User: What chemical problem does this site on an Enterobacterales fimbrial protein pose for a 66-residue minibinder?

Target: MTSGKDWDIAFGNLERGDISATSGSEKTKDLTLTCTGTKAHDFSIKLNMTPTSWSTSQLATSNPDLGVQVTVDGVAAKLGDSFAMKVTGSGSKTLGFSVLRNPATKALDIATGDFSASGTLVVSEL

Starting binder: QRLRGKLVLRASYEGLEPLLPLDDEPPAFLARTKDGDVVQIDFGPFTPERERRFRELAAELERERQ

Structure prediction before any mutation:
Amino acid sequence: MTSGKDWDIAFGNLERGDISATSGSEKTKDLTLTCTGTKAHDFSIKLNMTPTSWSTSQLATSNPDLGVQVTVDGVAAKLGDSFAMKVTGSGSKTLGFSVLRNPATKALDIATGDFSASGTLVVSEL
Amino acid sequence: QRLRGKLVLRASYEGLEPLLPLDDEPPAFLARTKDGDVVQIDFGPFTPERERRFRELAAELERERQ
């Protein structure tokens, strides 16, 4: 988890000419917390992710012309901030990830090749 | 010509007692809450099979605590 397992989100092959500075095809994953018992539990999820220089909602990648926009339930999230989850039984939020370009970089000027990004979700009980 | 990309996410805990992850599928991250319940933290579709496995693991963890 924590302990040595990671979640991989594959964007696959993308064409430079299709990379927008403002919107793109979004990959979504439901973050689900499921608890035993019947009590409500309050969690806080911190987006411990390094933003790009041009956006507080885009995660920096190994390609300096690309960021990964992060949304929580469809709303762009400020990286470094937390969102709350109050869970009785089970609860979820939908995280979205879209590859966007630096608006100062023309699409065909983006360096080609593989790119990657990484981040940590810091889970706290309030 | 092409871009090929991935995002790798991991979890860490503050104020929760992490429980050992299982190496088999489905991948799940388990922790103990402040009042002794077990929470599973997971991405992807939550299927009946994954729920059943969570309940089995949680019951096993409770027996081992005794």
């Amino acid at each position: 988890m924590t302990s040595g397992k990671d979640w991989d989100i594959a964007f696959g092959n993308l064409e430079r000419g299709d990379i927008s500075a403002t919107s793109g095809s979004e990959k979504t994953k439901d973050l689900t917390l499921t608890c035993t018992g019947t009590k409500a539990h309050d969690f806080s999820i911190k987006l411990n992710m390094t933003p790009t220089s041009w956006s507080t909602s885009q995660l920096a990648t190994s390609n300096p012309d690309l960021g990964v926009q992060v949304t929580v339930d469809g709303v762009a999230a400020k990286l470094g901030d937390s969102f709350a989850m109050k869970v009785t039984g089970s609860g979820s939020k939908t995280l979205g990830f879209s590859v966007l370009r630096n608006p100062a970089t023309k699409a065909l000027d983006i360096a080609t090749g593989d790119f990657s990004a990484s981040g940590t979700l810091v889970v706290s009980e309030l | 010509q092409r871009l090929r990309g991935k995002l790798v996410l991991r979890a860490s805990y503050e104020g929760l007692e992490p429980l050992l992850p299982l190496d088999d599928e489905p991948p799940a991250f388990l922790a103990r809450t402040k009042d002794g319940d077990v929470v599973q933290i997971d991405f992807g579709p939550f299927t009946p099979e994954r729920e059943r496995r969570f309940r089995e693991l949680a019951a096993e963890l409770e027996r081992e605590r005794q």

Model: The site combines strand edges that need backbone hydrogen bonds with hydrophobic side chains that need cover from water. All structures and binding outcomes here come from computation, not measurement.

User: The first candidate carries the binder mutations Leu3→Asn, Phe29→Asp, Thr33→Val and Ile41→Thr. What happens?

Model: On the target, the original residues respectively touch a pocket including Ile19 and Ile110, then Trp7, His41 and Leu33. Predicted affinity is about unchanged, so the start remains the working design. Binder Asn3 loses some pocket contact but hydrogen-bonds to the target backbone, which may compensate.

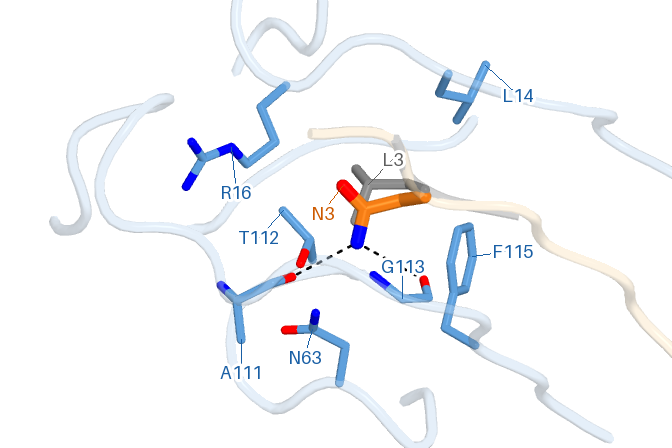
Leu3→Asn near target Leu14, Ala111 and Gly113, with the old side chain gray, the new orange and the target blue. Dashes in these pictures mark polar contacts in a single prediction; only those that persist from model to model count as bonds in the text.

User: What about Leu3→Val, Glu14→Ile, Pro27→Phe and Phe54→Tyr?

Model: Binder Leu3 fills that pocket, Glu14 pairs with target Val123, and binder Phe54 covers target Thr34 to Thr36; binder Pro27 has no lasting partner. This candidate ranks lower. Binder Val3 reaches less of the pocket and Tyr54 disengages, possibly outweighing the new contacts of Ile14 and Phe27.

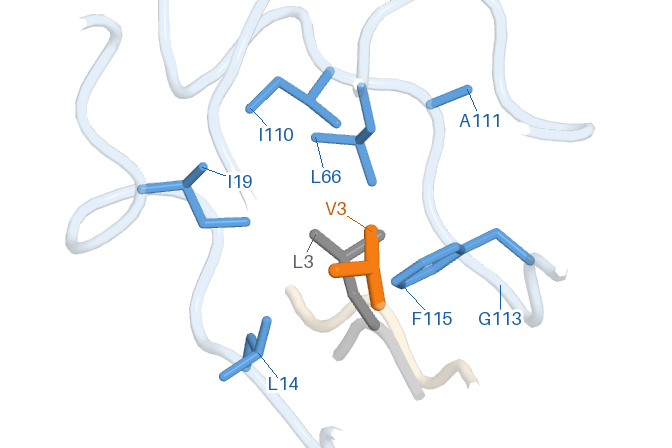
Leu3→Val beside target Ile19, Leu66 and Ile110.

User: And Asp37→Arg alone?

Model: The aspartate touches target Thr36 and hydrogen-bonds to His41. Predicted affinity increases, making this the working design. Arginine also reaches target Gly37, and salt bridges appear elsewhere with target Lys5 and Asp6, so the benefit may be partly indirect.

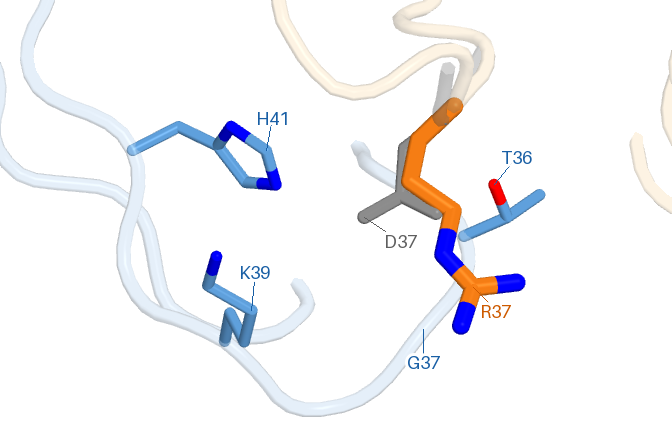
Asp37→Arg beside target Thr36, Gly37 and His41.

User: How do Gln1→Leu, Val8→Ile, Tyr13→Asn and Arg55→Phe fare?

Model: In order, the originals graze target Thr112, touch Asp6, cover Val123 and bond to Cys35's backbone. The candidate is predicted to bind worse. Binder Ile8 keeps valine's contacts, while Asn13 hardly reaches target Val123, one plausible cost.

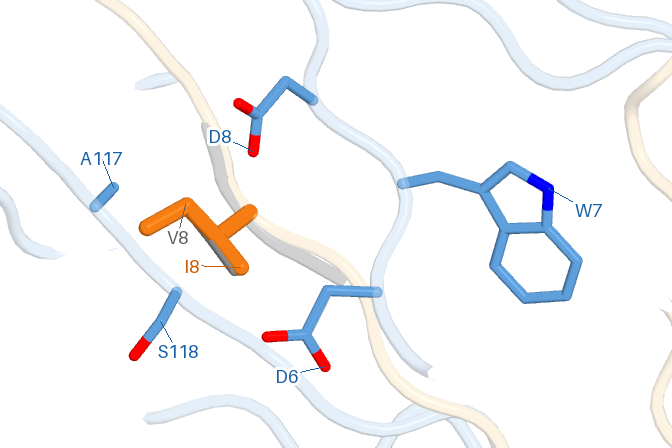
Val8→Ile near target Asp6 and Ala117.

User: What of Ala11→Arg, Ser12→Asp, Gln40→Asn and Asp42→Thr?

Model: The alanine touches target Trp7; the others pair through their backbones with target strands. This ranks higher and becomes the working design. Those strand pairings persist, binder Arg11 bonds to target Lys5's backbone, and binder Asp12 meets target Val122. Either addition could help.

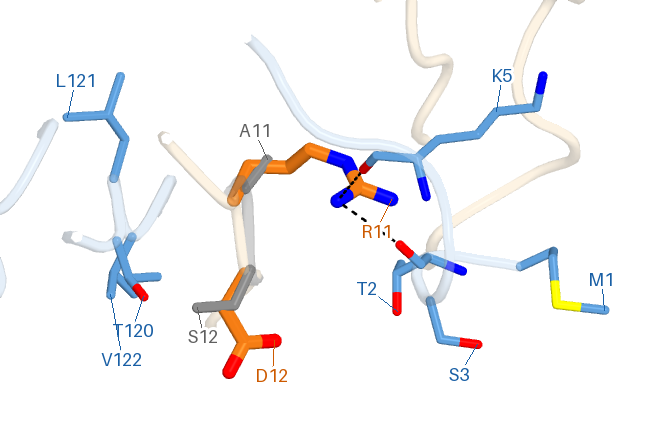
Ala11→Arg and Ser12→Asp near target Lys5, Leu121 and Val122.

User: And Arg10→Gln, Tyr13→Asn, Leu16→Gly and Arg55→His?

Model: The arginines bond to target backbone, while the tyrosine and leucine both cover target Val123. Predicted affinity decreases. Binder Gln10 preserves the pairing, but Asn13 and Gly16 largely withdraw, suggesting that lost hydrophobic cover matters.

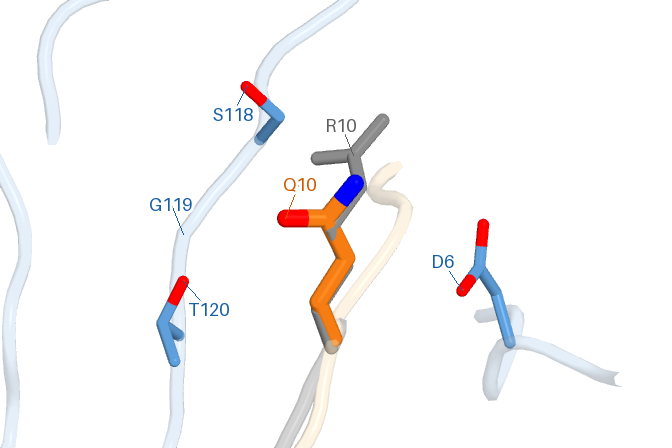
Arg10→Gln near target Asp6 and Gly119.

User: What follows from Arg10→Pro, Pro26→Gly, Pro27→Gln and Lys34→Arg?

Model: The arginine pairs with target Gly119 and Leu121, the prolines lie by target Trp7, and the lysine meets target Glu125. The candidate is predicted to bind better, and all four mutations carry forward. Binder Pro10, lacking an amide hydrogen, gives up the Gly119 bond but touches target Asp6; binder Arg34 adds a bond to Glu125. Proline may help by restraining its loop.

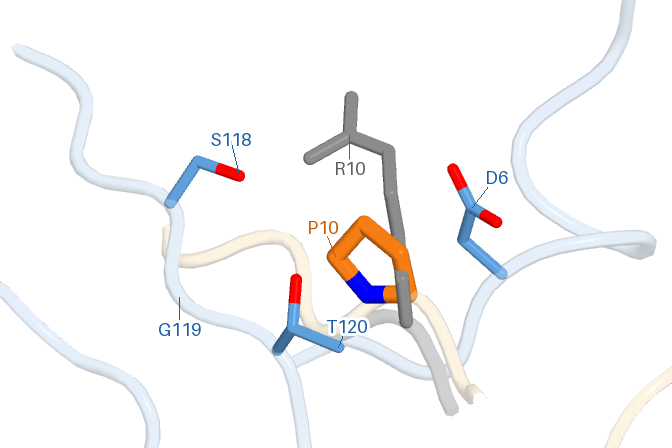
Arg10→Pro near target Asp6, Gly119 and Thr120.

User: How about Leu3→Phe, Pro10→Asn, Val38→Leu and Asn40→Asp?

Model: The originals respectively meet the target's pocket, Asp6, Thr36 and Thr34. This ranks lower. Binder Phe3, Leu38 and Asp40 retain their partners, whereas Asn10 shifts toward target Gly119 and Thr120, making the loss of proline a suspect.

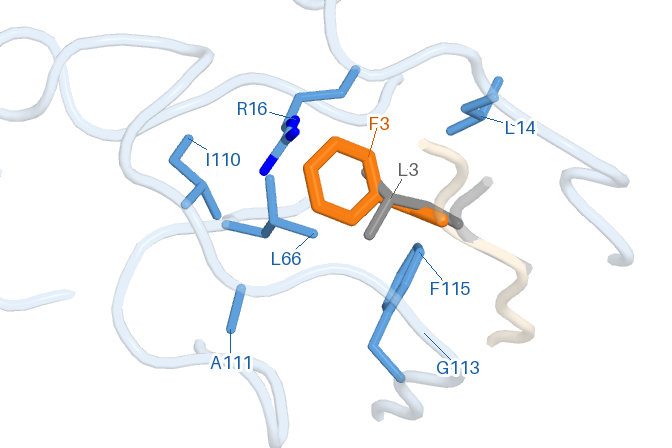
Leu3→Phe among target Leu14, Leu66 and Phe115.

User: And Phe29→Val, Ile41→Pro, Phe43→Leu and Ala58→Leu?

Model: The first three surround target Trp7, with binder Phe43 also reaching target Leu31 and Phe97; the alanine grazes target Thr36. Predicted affinity decreases sharply. The binder cannot be placed reliably, so its new contacts are unknown. Proline may disrupt the strand, and smaller side chains may leave gaps.

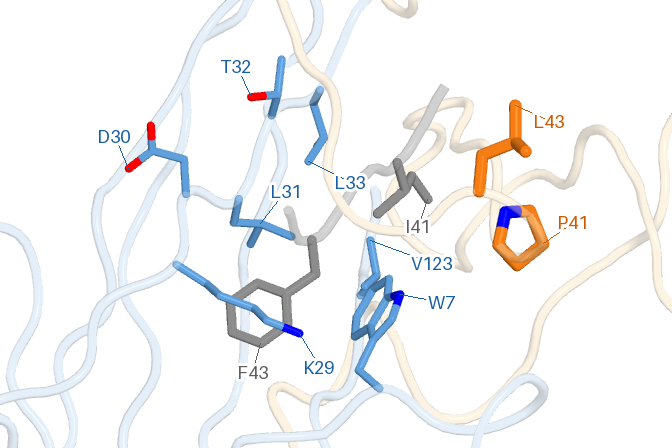
Phe43→Leu and Ile41→Pro, laid onto the working design's pose, near target Trp7, Leu31 and Leu33.

User: What does Pro10→Asn do by itself?

Model: The proline rests against target Asp6 and pairs with Leu121. This candidate ranks far lower. Asparagine regains the bond to target Gly119, but neighbouring bonds to target Lys5 and Ser118 disappear. Proline's loop shape thus seems worth more than that bond. The contacts don't explain why the earlier combination containing this mutation suffers less.

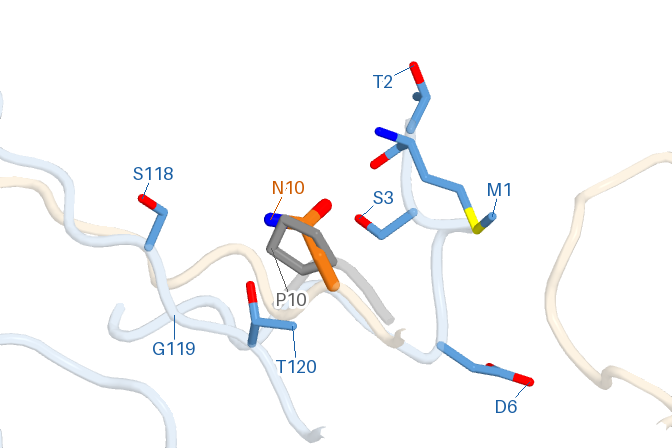
Pro10→Asn near target Asp6, Ser118 and Gly119.

User: And Arg11→Ser?

Model: The arginine lies against target Trp7 and bonds to Lys5's backbone. The candidate is predicted to bind worse. Serine makes neither contact, probably because it is too short.

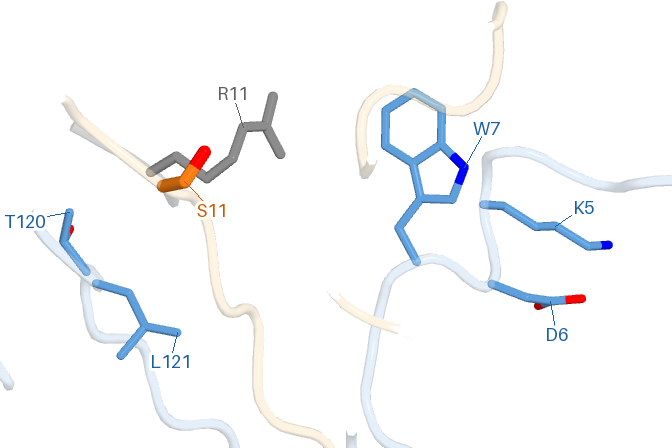
Arg11→Ser near target Lys5 and Trp7.

User: What about Leu3→Val, Arg4→Lys, Pro10→Leu and Arg11→Ile?

Model: The originals meet the target's pocket, Asp114, Asp6 and Lys5, respectively. Predicted affinity decreases. Valine misses target Ile19 and Ile110, lysine turns toward target Asn13, and isoleucine drops the Lys5 bond. With the proline gone too, no single cause can be isolated.

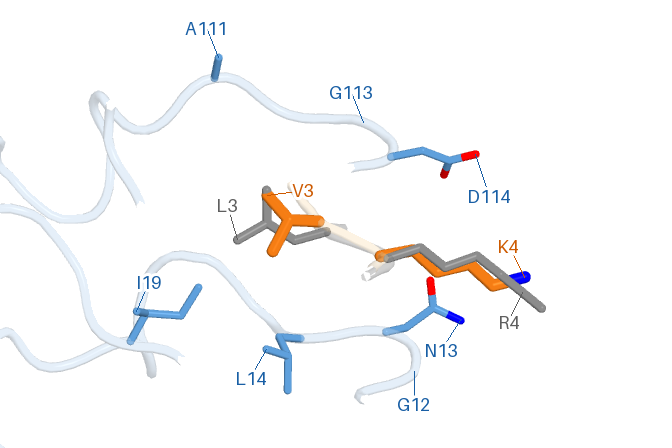
Leu3→Val and Arg4→Lys near target Asn13, Ile19 and Asp114.

User: How does Asp12→Glu fare?

Model: The aspartate touches target Val122 and pairs with Leu121 and Val123. The ranking is about level, and the working design keeps Asp12. Glutamate also reaches target Thr120, but charge and backbone pairing are conserved, which probably explains the tie.

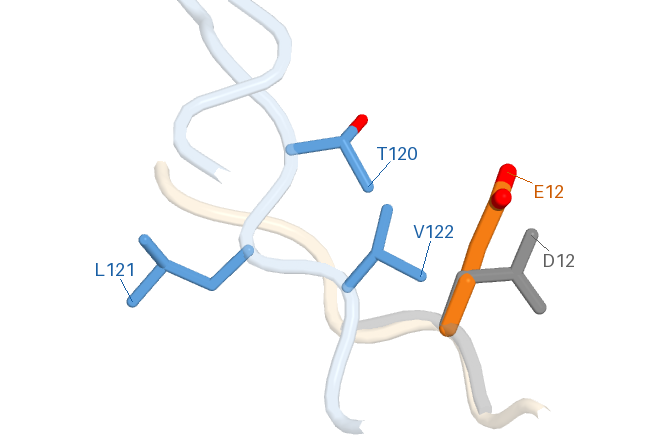
Asp12→Glu beside target Thr120 and Val122.

User: And Phe29→Val, Val39→Phe, Ile41→Phe and Arg55→Lys?

Model: The phenylalanine touches target Trp7, the valine and isoleucine cover target Leu33, and the arginine skims target Cys35. This is predicted to bind far worse. The new rings keep their positions' partners, but binder Val29 and Leu9 lose target Trp7. Added bulk may distort the fit while the smaller valine uncovers the tryptophan.

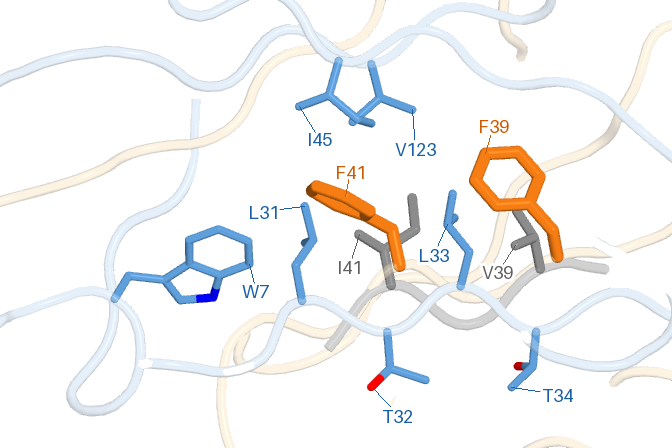
Ile41→Phe and Val39→Phe near target Trp7, Leu33 and Val123.

User: What of Leu9→Val, Pro10→Glu, Ile41→Phe and Phe54→Glu?

Model: The leucine and isoleucine touch target Trp7, the proline target Asp6, and the phenylalanine target Thr34 to Thr36. The candidate ranks much lower. Binder Val9 and Phe41 no longer nestle against the tryptophan, and Glu54 disengages. Lost hydrophobic contact probably compounds the proline's removal.

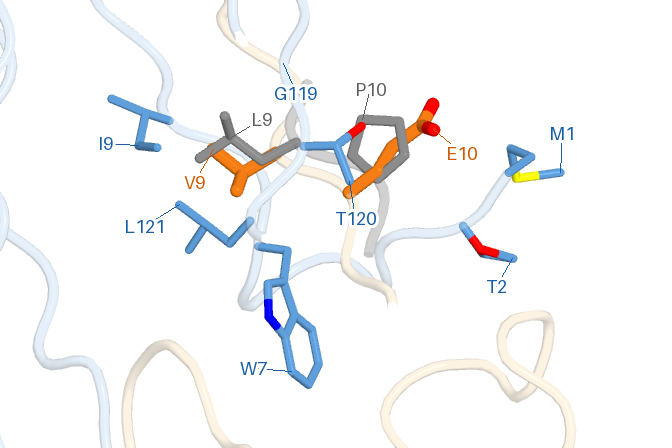
Leu9→Val and Pro10→Glu near target Trp7, Gly119 and Leu121.

User: And Leu3→Pro, Val8→Arg, Leu9→Phe and Thr42→Arg?

Model: All four originals pair with target strands, with binder Leu3 filling the pocket and Leu9 against target Trp7. Predicted affinity decreases greatly. Binder Arg8 gains a salt bridge to target Asp8, but binder Pro3 vacates most of the pocket and Phe9 loses the tryptophan, backbone bond included. Those losses likely dominate.

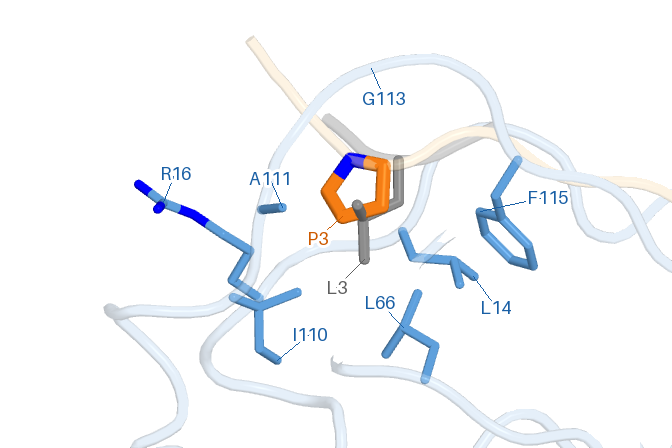
Leu3→Pro near target Arg16, Leu66 and Phe115.

User: Which design ranks highest overall?

Model: The working design carrying Arg10→Pro, Ala11→Arg, Ser12→Asp, Pro26→Gly, Pro27→Gln, Lys34→Arg, Asp37→Arg, Gln40→Asn and Asp42→Thr. It is predicted to bind far better than the start, with a confidently modelled interface.

Its sequence: QRLRGKLVLPRDYEGLEPLLPLDDEGQAFLARTRDGRVVNITFGPFTPERERRFRELAAELERERQ

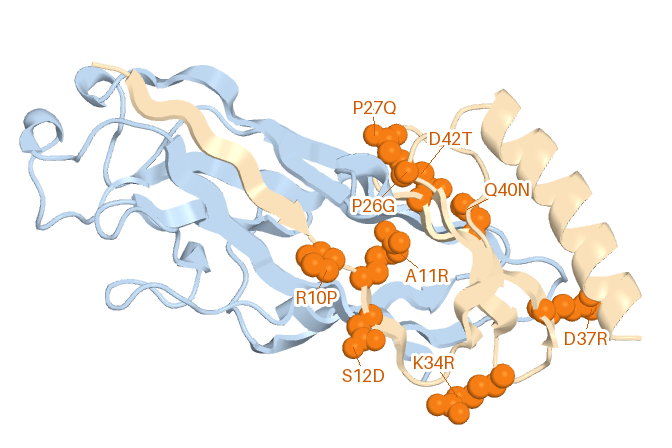
The final complex, with the target pale blue, the binder pale orange and mutated side chains as orange spheres.

User: So what does this target want from a binder?

Model: The predictions favor binder strands, around positions 2 to 14 and 38 to 44, that pair with the target's strand edges and cover its hydrophobic side chains. Single mutations support a rigid proline at binder position 10 and long, hydrogen-bonding arginines at 11 and 37, while 12 accepts either acidic residue.

Grouped mutations suggest, less firmly, keeping the binder's hydrophobic residues: Leu3 in the pocket, Leu9, Phe29, Ile41 and Phe43 around target Trp7, binder Tyr13 and Leu16 over target Val123, and binder Phe54 by target Cys35. There is some latitude, since one candidate with polar residues at 3, 29 and 41 holds level. The predictions disfavor combinations that put proline inside the strands, enlarge positions 39 and 41, or strip cover from target Val123.